The surface this minibinder covers on the YdcP family protein from Roseburia is made of the target's N-terminal loop, a short helix and the neighbouring strands. Aromatic and aliphatic side chains lie across it, with polar groups around the rim. Every structure and outcome here is a computed view of the interface, not a laboratory measurement.

Target sequence: MRFSEGLFIDTEKTLGELKFAALRRENYAQDEEGNVTDEVTKRTYDLKCQRQGHTITVSIPPEAGEKDFPYNAAVTLVNPVVSARADATFGGRATADWYINADDIVLADAAGKPADQTKAAGADAPKTA

Starting binder: MRLYLVYFEFEGVPFFLNVIVPARSERDLERKIREIKRYIREQSGGRVRPIRIEVREYERRNQ

A model of the two together, with the target as the first chain:
């Protein structure tokens, strides 16, 4: 079993609803001389994840384009994979240090799906009919 | 080949995962779960340790 990109997860059961927060960083390629270039190699976004109880970070490739969604826009991930990572701790306690790579981050309502109307009843009135 | 949903809870991090694992048999699945545990241990420098693992045959939540 190969893990070159990480672990494939059931997104709904693991992450549930995601809300767009901000672009966290862009990574740029370096040439063979070590100079930083204009070529973006990765964009990393902060997404609010209620199911996990904290903000998560998701990285997408440059071909997915830059995402300029409104704060709190409902989003979904395309083909996410998850990796564990050892990291520096704050205050001597373990920090959750999972990172996620996905092919894309897309608006849940704008992805051509009619938003399922029930999404408007989200946290305070889950309404299906 | 069947798909299994393998749920992991971890010590030290408030993060859980539902990993999709294709396997030909329960024995093959057990081997793959050991490989996943090793991967997580190596990537996390031993800081992320599973404390509970539950296995189910994969069913999409399309009820």
């Amino acid at each position: 079993m190969r893990f070159s990109e990480g672990l494939f997860i059931d997104t709904e059961k693991t992450l549930g609803e995601l809300k767009f927060a901000a672009l966290r960083r862009e990574n740029y390629a370096q040439d063979e001389e070590g100079n930083v270039t204009d070529e973006v190699t990765k964009r990393t976004y902060d997404l609010k994840c209620q199911r996990q109880g904290h903000t998560i970070t998701v990285s997408i490739p440059p071909e997915a384009g830059e995402k300029d969604f409104p704060y709190n826009a409902a989003v979904t991930l395309v083909n996410p994979v998850v990796s564990a990572r050892a990291d520096a701790t704050f205050g001597g306690r373990a920090t959750a240090d999972w990172y996620i790579n996905a092919d894309d981050i897309v608006l849940a309502d704008a992805a051509g799906k009619p938003a399922d109307q029930t999404k408007a009843a989200g946290a305070d009135a889950p309404k299906t009919a | 080949m069947r798909l299994y949903l393998v749920y992991f809870e971890f010590e030290g991090v408030p993060f859980f995962l539902n990993v999709i694992v294709p396997a030909r048999s329960e024995r093959d699945l057990e081997r793959k779960i050991r490989e996943i545990k090793r991967y997580i241990r190596e990537q996390s420098g031993g800081r992320v340790r599973p404390i509970r693992i539950e296995v189910r045959e994969y069913e999409r939540r399309n009820q």

The binder lays its second strand along the target's Phe8 and Asp10, sets its helix against Phe3 and Leu7, and gathers hydrophobic side chains around Trp98. Each design makes its replacements in the best design so far and is compared with it.

Due to P14R, F15L and K32I, the predicted interaction is reinforced, and all three carry forward. In the binder's loop, Leu15 keeps the target's Gln52 and Trp98 but releases His54, while Arg14 only grazes the target, as the proline did. In the helix, Ile32 gives up the lysine's contact with the target's Met1. The binder's Val13 now reaches Trp98, though the contacts offer no clear explanation for the gain.

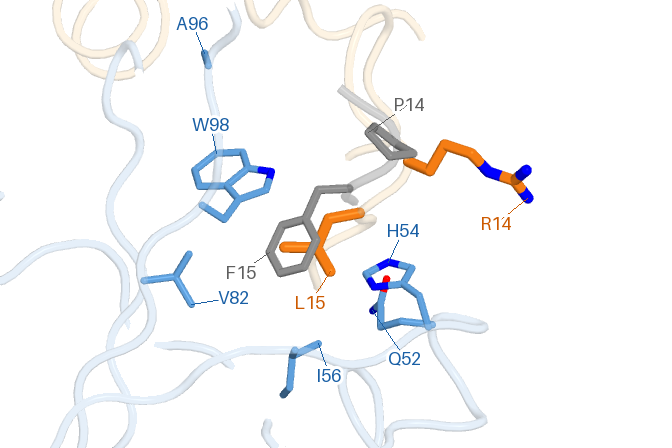
F15L and P14R near the target's Gln52, His54 and Trp98, with old side chains in gray, new ones in orange and target residues in blue. The close-ups each come from a single predicted structure, whose polar contacts are dashed; the text follows the consensus of the predictions, so the two can differ.

Next, F10Y and E35N are examined. Predicted binding is diminished by them. Phe10, on the binder's first strand, rests against the target's Trp98, whereas tyrosine scarcely reaches it, perhaps because a hydroxyl suits this nonpolar spot poorly. The binder's Asn35 retains contact with the target's Phe3.

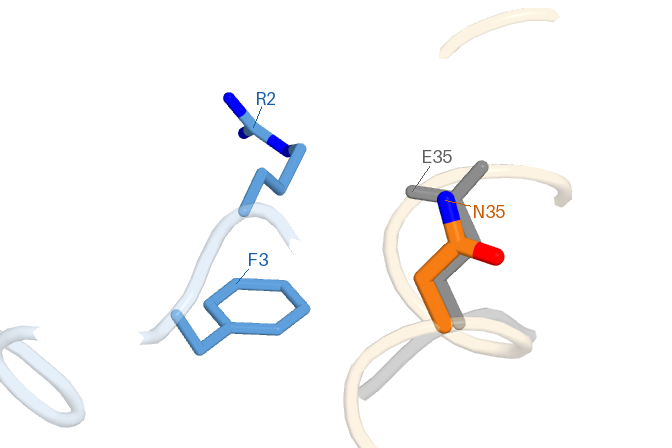
E35N beside the target's Arg2 and Phe3.

Swap in L17Y, Y39S and Q43A, and the binder is predicted to end up far weaker, with no reliable placement on the target. The original side chains touch the target at Val82 and Trp98 (Leu17), Phe3 and Leu7 (Tyr39), and Ala84 (Gln43). Disturbing both strand and helix may remove too much support, but the blame cannot be divided.

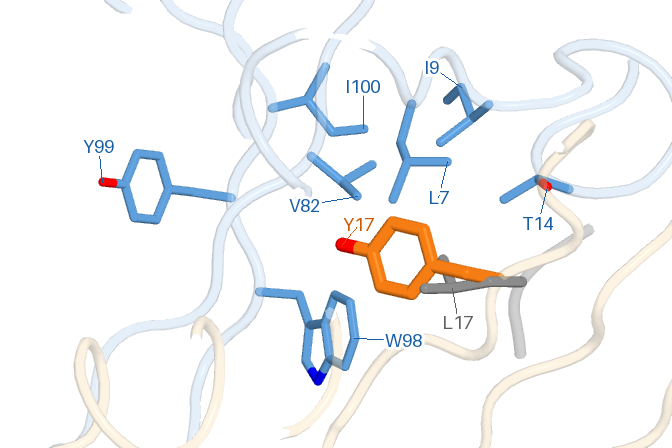
L17Y among the target's Leu7, Val82 and Trp98.

With L5Y, L17E and R47V, the modelled interaction is undermined. Glu17 loses the leucine's hold on the target's Val82 and Trp98, a plausible cost of bringing a carboxylate to a hydrophobic patch. Tyr5 adds the target's Asp10 to its Lys13 contact, and the loop's Val47 shifts from the target's Ala94 to Thr95 while keeping Ala96.

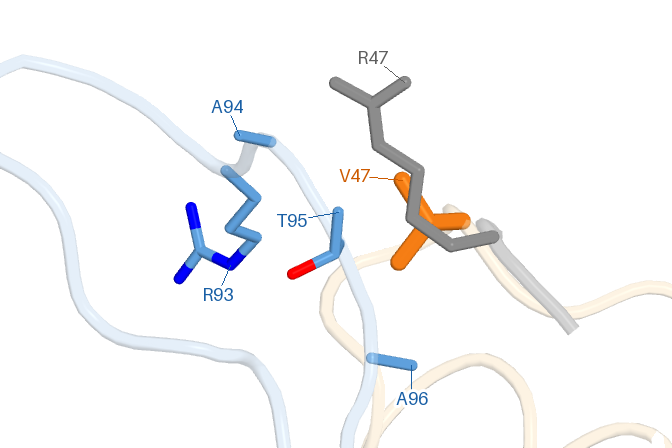
R47V alongside the target's Ala94, Thr95 and Ala96.

Here F16M, Y39F and S44A are examined. Binding is expected to be diminished. The loop's Met16 preserves the backbone hydrogen bond to the target's Gln52 but loses Arg51, which may favor a flat ring. In the helix, Phe39 touches the target's Gly6 and Ser83 as well as Phe3 and Leu7, and Ala44 remains peripheral.

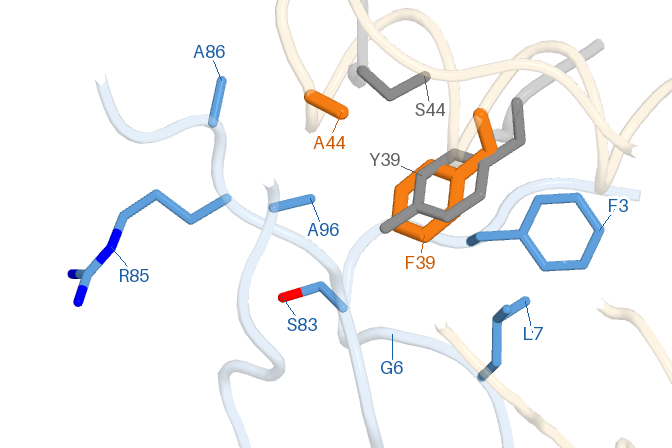
Y39F and S44A with the target's Phe3, Leu7, Ser83 and Ala86.

Swap in V13S and V48L, and the result is a stronger predicted binder, so both are kept. Ser13 lets go of the target's Trp98, but the longer Leu48, in the loop after the helix, spans Trp98 and Ala96 and probably fills that space better than valine. The binder's Phe16 also gains contact with the target's Thr14 and a backbone hydrogen bond to Trp98. Neither replacement is tested alone.

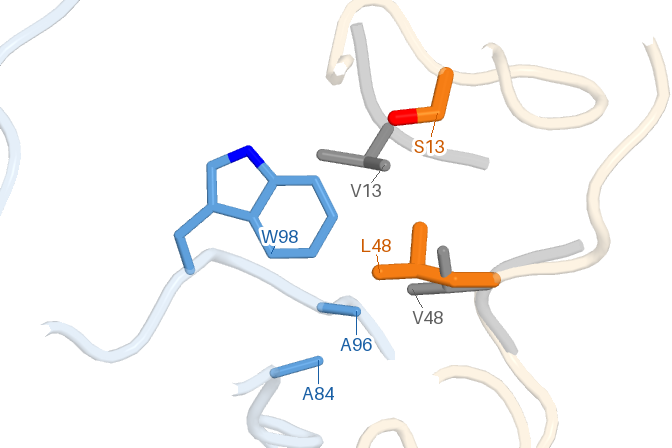
V48L and V13S near the target's Ala96 and Trp98, with the old binder laid onto the new pose.

Due to L15R and Q63N, the computed interaction is undermined. Arg15 looks attractive, forming a salt bridge with the target's Asp97 and a hydrogen bond to His54 while still touching Trp98. However, hydrogen bonds from the binder's Phe16 to Trp98 and from its Asn18 to the target's Thr14 disappear, which may outweigh those gains. The binder's terminal residue 63 stays off the interface.

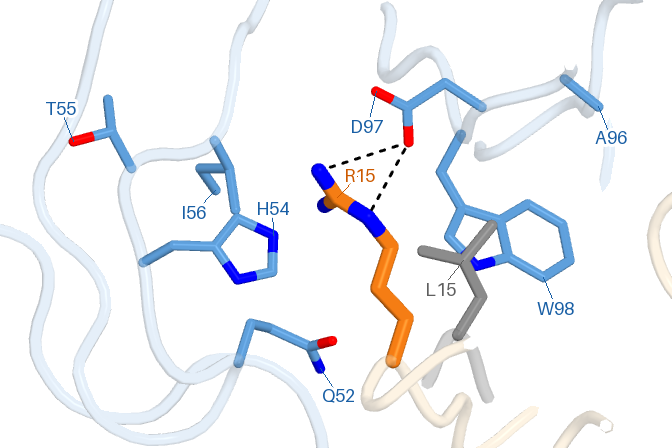
L15R with the target's His54, Asp97 and Trp98.

Now L3Y, I20A and L48F are examined. Predicted binding is greatly diminished. Ala20 keeps its strand pairing with the target's Phe8, but a methyl group cannot cover Ile9 and Asp10 as isoleucine does. Phe48 extends to the target's Ala84 and Asp97, while the binder's Phe16 loses its hold on Thr14 and Trp98. Lost packing, crowding or both could be responsible. Binder position 3 makes no lasting contact either way.

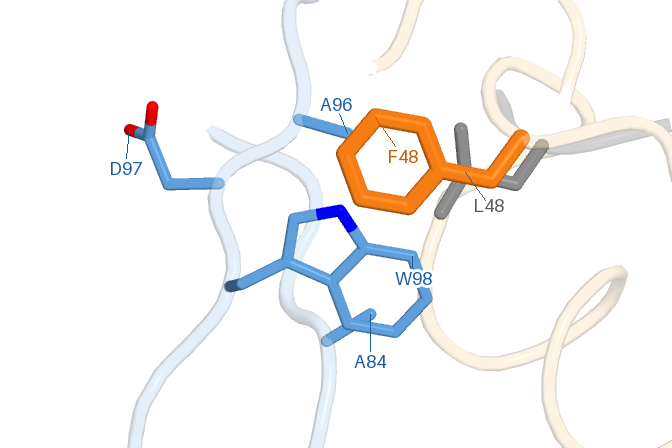
L48F against the target's Ala84, Ala96, Asp97 and Trp98.

Swap in N18D and Q63R, and the modelled binder ends up much weaker. Residue 63 again stays clear of the target, which points to position 18 on the second strand. Asn18 hydrogen-bonds through its side chain to the target's Thr14 and the backbone of Lys13. Aspartate keeps the main-chain bonds but loses these, presumably because it lacks the amide donor, and it brings negative charge near the target's Asp10.

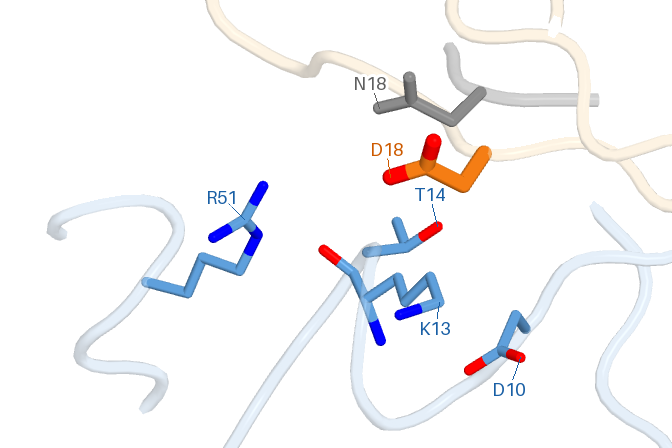
N18D beside the target's Asp10, Lys13 and Thr14.

With L5K and R60H, the predicted interaction is undermined. Leu5, on the first strand, lies against the target's Lys13. Lysine instead forms a salt bridge with the target's Asp10, but sits close to the like charge of Lys13, and the binder's Tyr58 loses its hydrogen bond to Asp10. That seems a poor exchange. Binder position 60 remains out of contact.

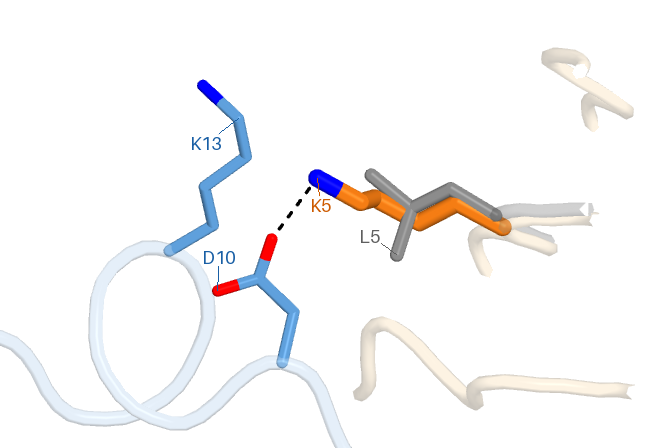
L5K with the target's Asp10 and Lys13.

Here L15S, L17Y and N18K are examined. Binding is predicted to be diminished, and the binder adopts a different pose. Tyr17 now hydrogen-bonds to the target's Asp46, Lys18 pairs with its Leu23 and forms a salt bridge with Glu66, and Ser15 only brushes its Arg24 and Arg25. Losing both leucines at Trp98 along with the asparagine's hydrogen bonds probably leaves too little to hold the original site.

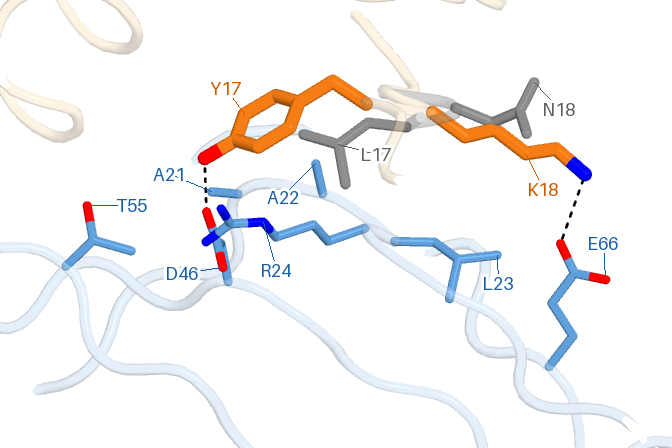
N18K and L17Y near the target's Leu23, Arg24, Asp46 and Glu66, with the old binder laid onto the new pose.

Swap in F16Y and Y39D, and the binder is expected to be weaker. Tyr16 gains a hydrogen bond to the backbone of the target's Arg51 but loses the packing against Thr14 and Arg51 and the bond to Trp98. Asp39 keeps a hydrogen bond to the target's Phe3 backbone, yet gives up all the tyrosine's packing and puts a charge beside a nonpolar surface.

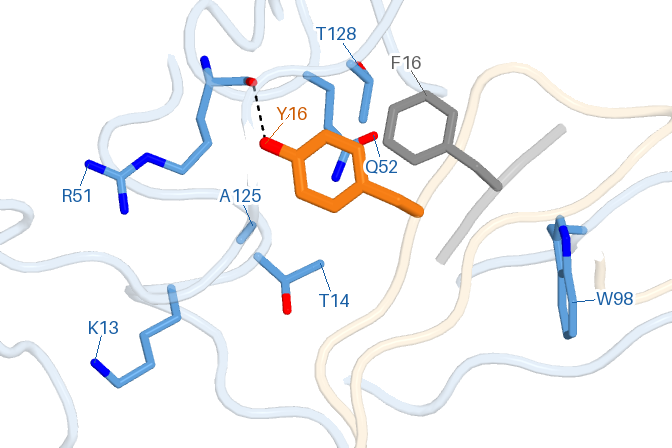
F16Y near the target's Thr14, Arg51, Gln52 and Trp98.

Due to F16W and S44Y, the modelled interaction is undermined. Trp16 covers the same target residues as phenylalanine, but its backbone bond to Trp98 goes, as does the bond from the binder's Asn18 to the target's Thr14. Tyr44 makes fuller contact with the target's Ala84, Arg85 and Ala96 than serine does. The added bulk may unsettle the existing fit.

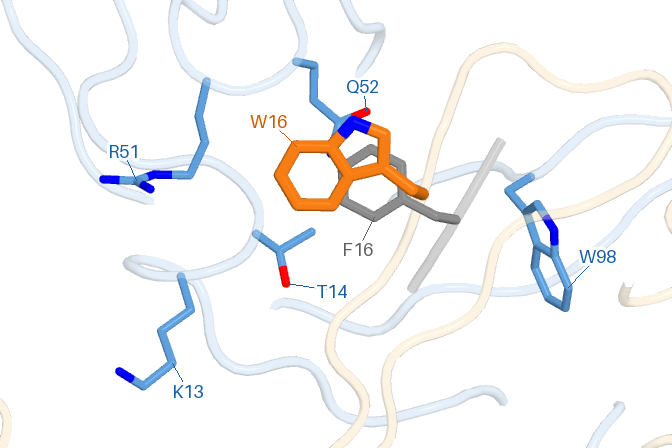
F16W among the target's Thr14, Arg51, Gln52 and Trp98.

Next, F16Y and I40Y are examined. Predicted binding is sharply diminished. Tyr16 makes the same trade as before. Where Ile40 in the helix touches the target's Leu7, tyrosine also reaches Ser83, Ala84 and Trp98, and it takes over the hydrogen bond to the Phe3 backbone from the binder's Tyr39. The ring may be too large for this position.

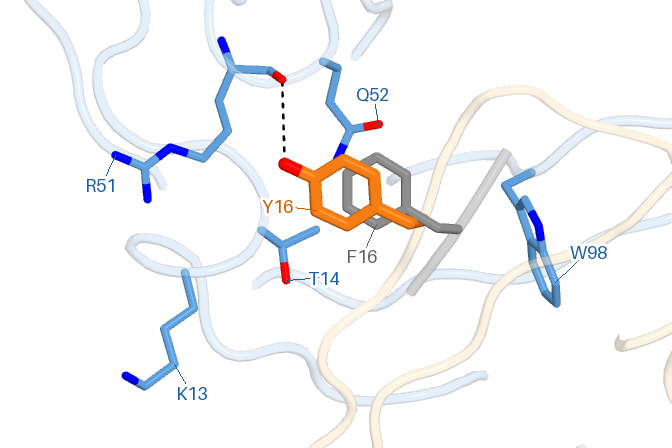
F16Y beside the target's Thr14, Arg51 and Gln52.

Swap in D28E and Y39T, and the binder ends up stronger in the prediction, so both carry forward. Glu28, like the aspartate, has no lasting target contact. Thr39 gives up the target's Gly6, Leu7 and Ser83, but nestles against Met1 and Phe3 and hydrogen-bonds to the Arg2 backbone. The binder's Gln43 gains contact with Ser83 and hydrogen bonds to the target's backbone at Ala84 and Ala86. Threonine may let the helix seat better while retaining packing that aspartate does not supply.

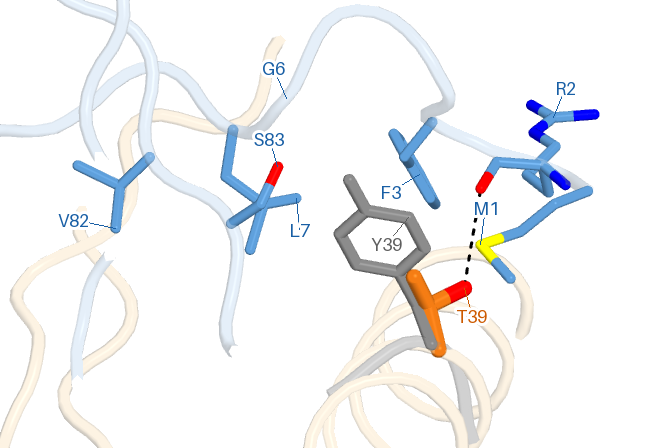
Y39T with the target's Met1, Arg2, Phe3 and Ser83.

With F10E, F16L and E35Y, the predicted interaction is severely undermined, and no dependable pose emerges. Together they remove Phe10's ring from the target's Trp98, Phe16's ring from its Thr14, Arg51 and Gln52, and Glu35's salt bridge with its Arg2. Any of these losses could matter.

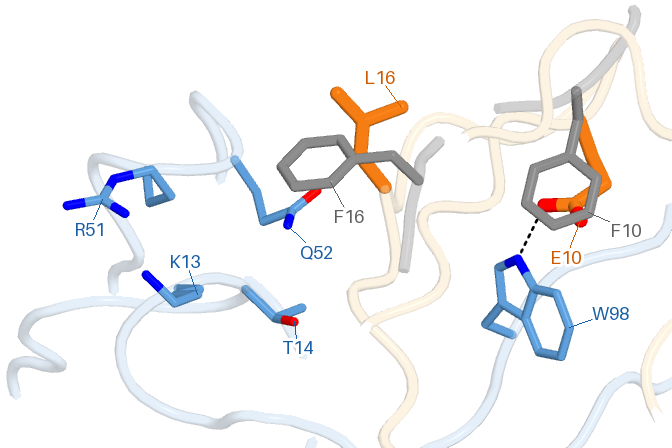
F16L and F10E near the target's Thr14, Arg51, Gln52 and Trp98.

The best design overall carries V13S, P14R, F15L, D28E, K32I, Y39T and V48L. Its interface is confidently modelled, and it is predicted to bind far better than the starting binder.

Final binder: MRLYLVYFEFEGSRLFLNVIVPARSERELERIIREIKRTIREQSGGRLRPIRIEVREYERRNQ

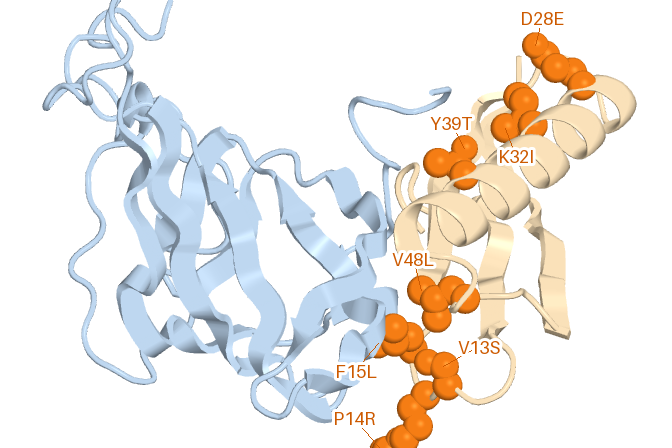
The final complex, with the target in pale blue, the binder in pale orange and side chains that differ from the start as orange spheres.

The predictions favor a hydrophobic collar around the target's Trp98, formed by the binder's Phe10, Leu15, Leu17, Ile40 and Leu48, with Phe16 against the target's Thr14, Arg51 and Gln52. On the binder's second strand, they favor an amide at 18 to hydrogen-bond with the target's short helix, and isoleucine at 20 to cover its Ile9. On the binder's helix, they favor a compact Thr39 against the target's N-terminus, with Glu35 pairing with Arg2 and Gln43 bonding to the backbone around Ala84.

Since replacements come in groups, the cautions are inferences. The predictions argue against charges at binder positions 5, 10, 15, 17 and 18, bulky rings at 17, 40 and 48, and each tested substitute for Phe16. A new salt bridge or a wider footprint seems a poor bargain when it costs the packing and hydrogen bonds already in place.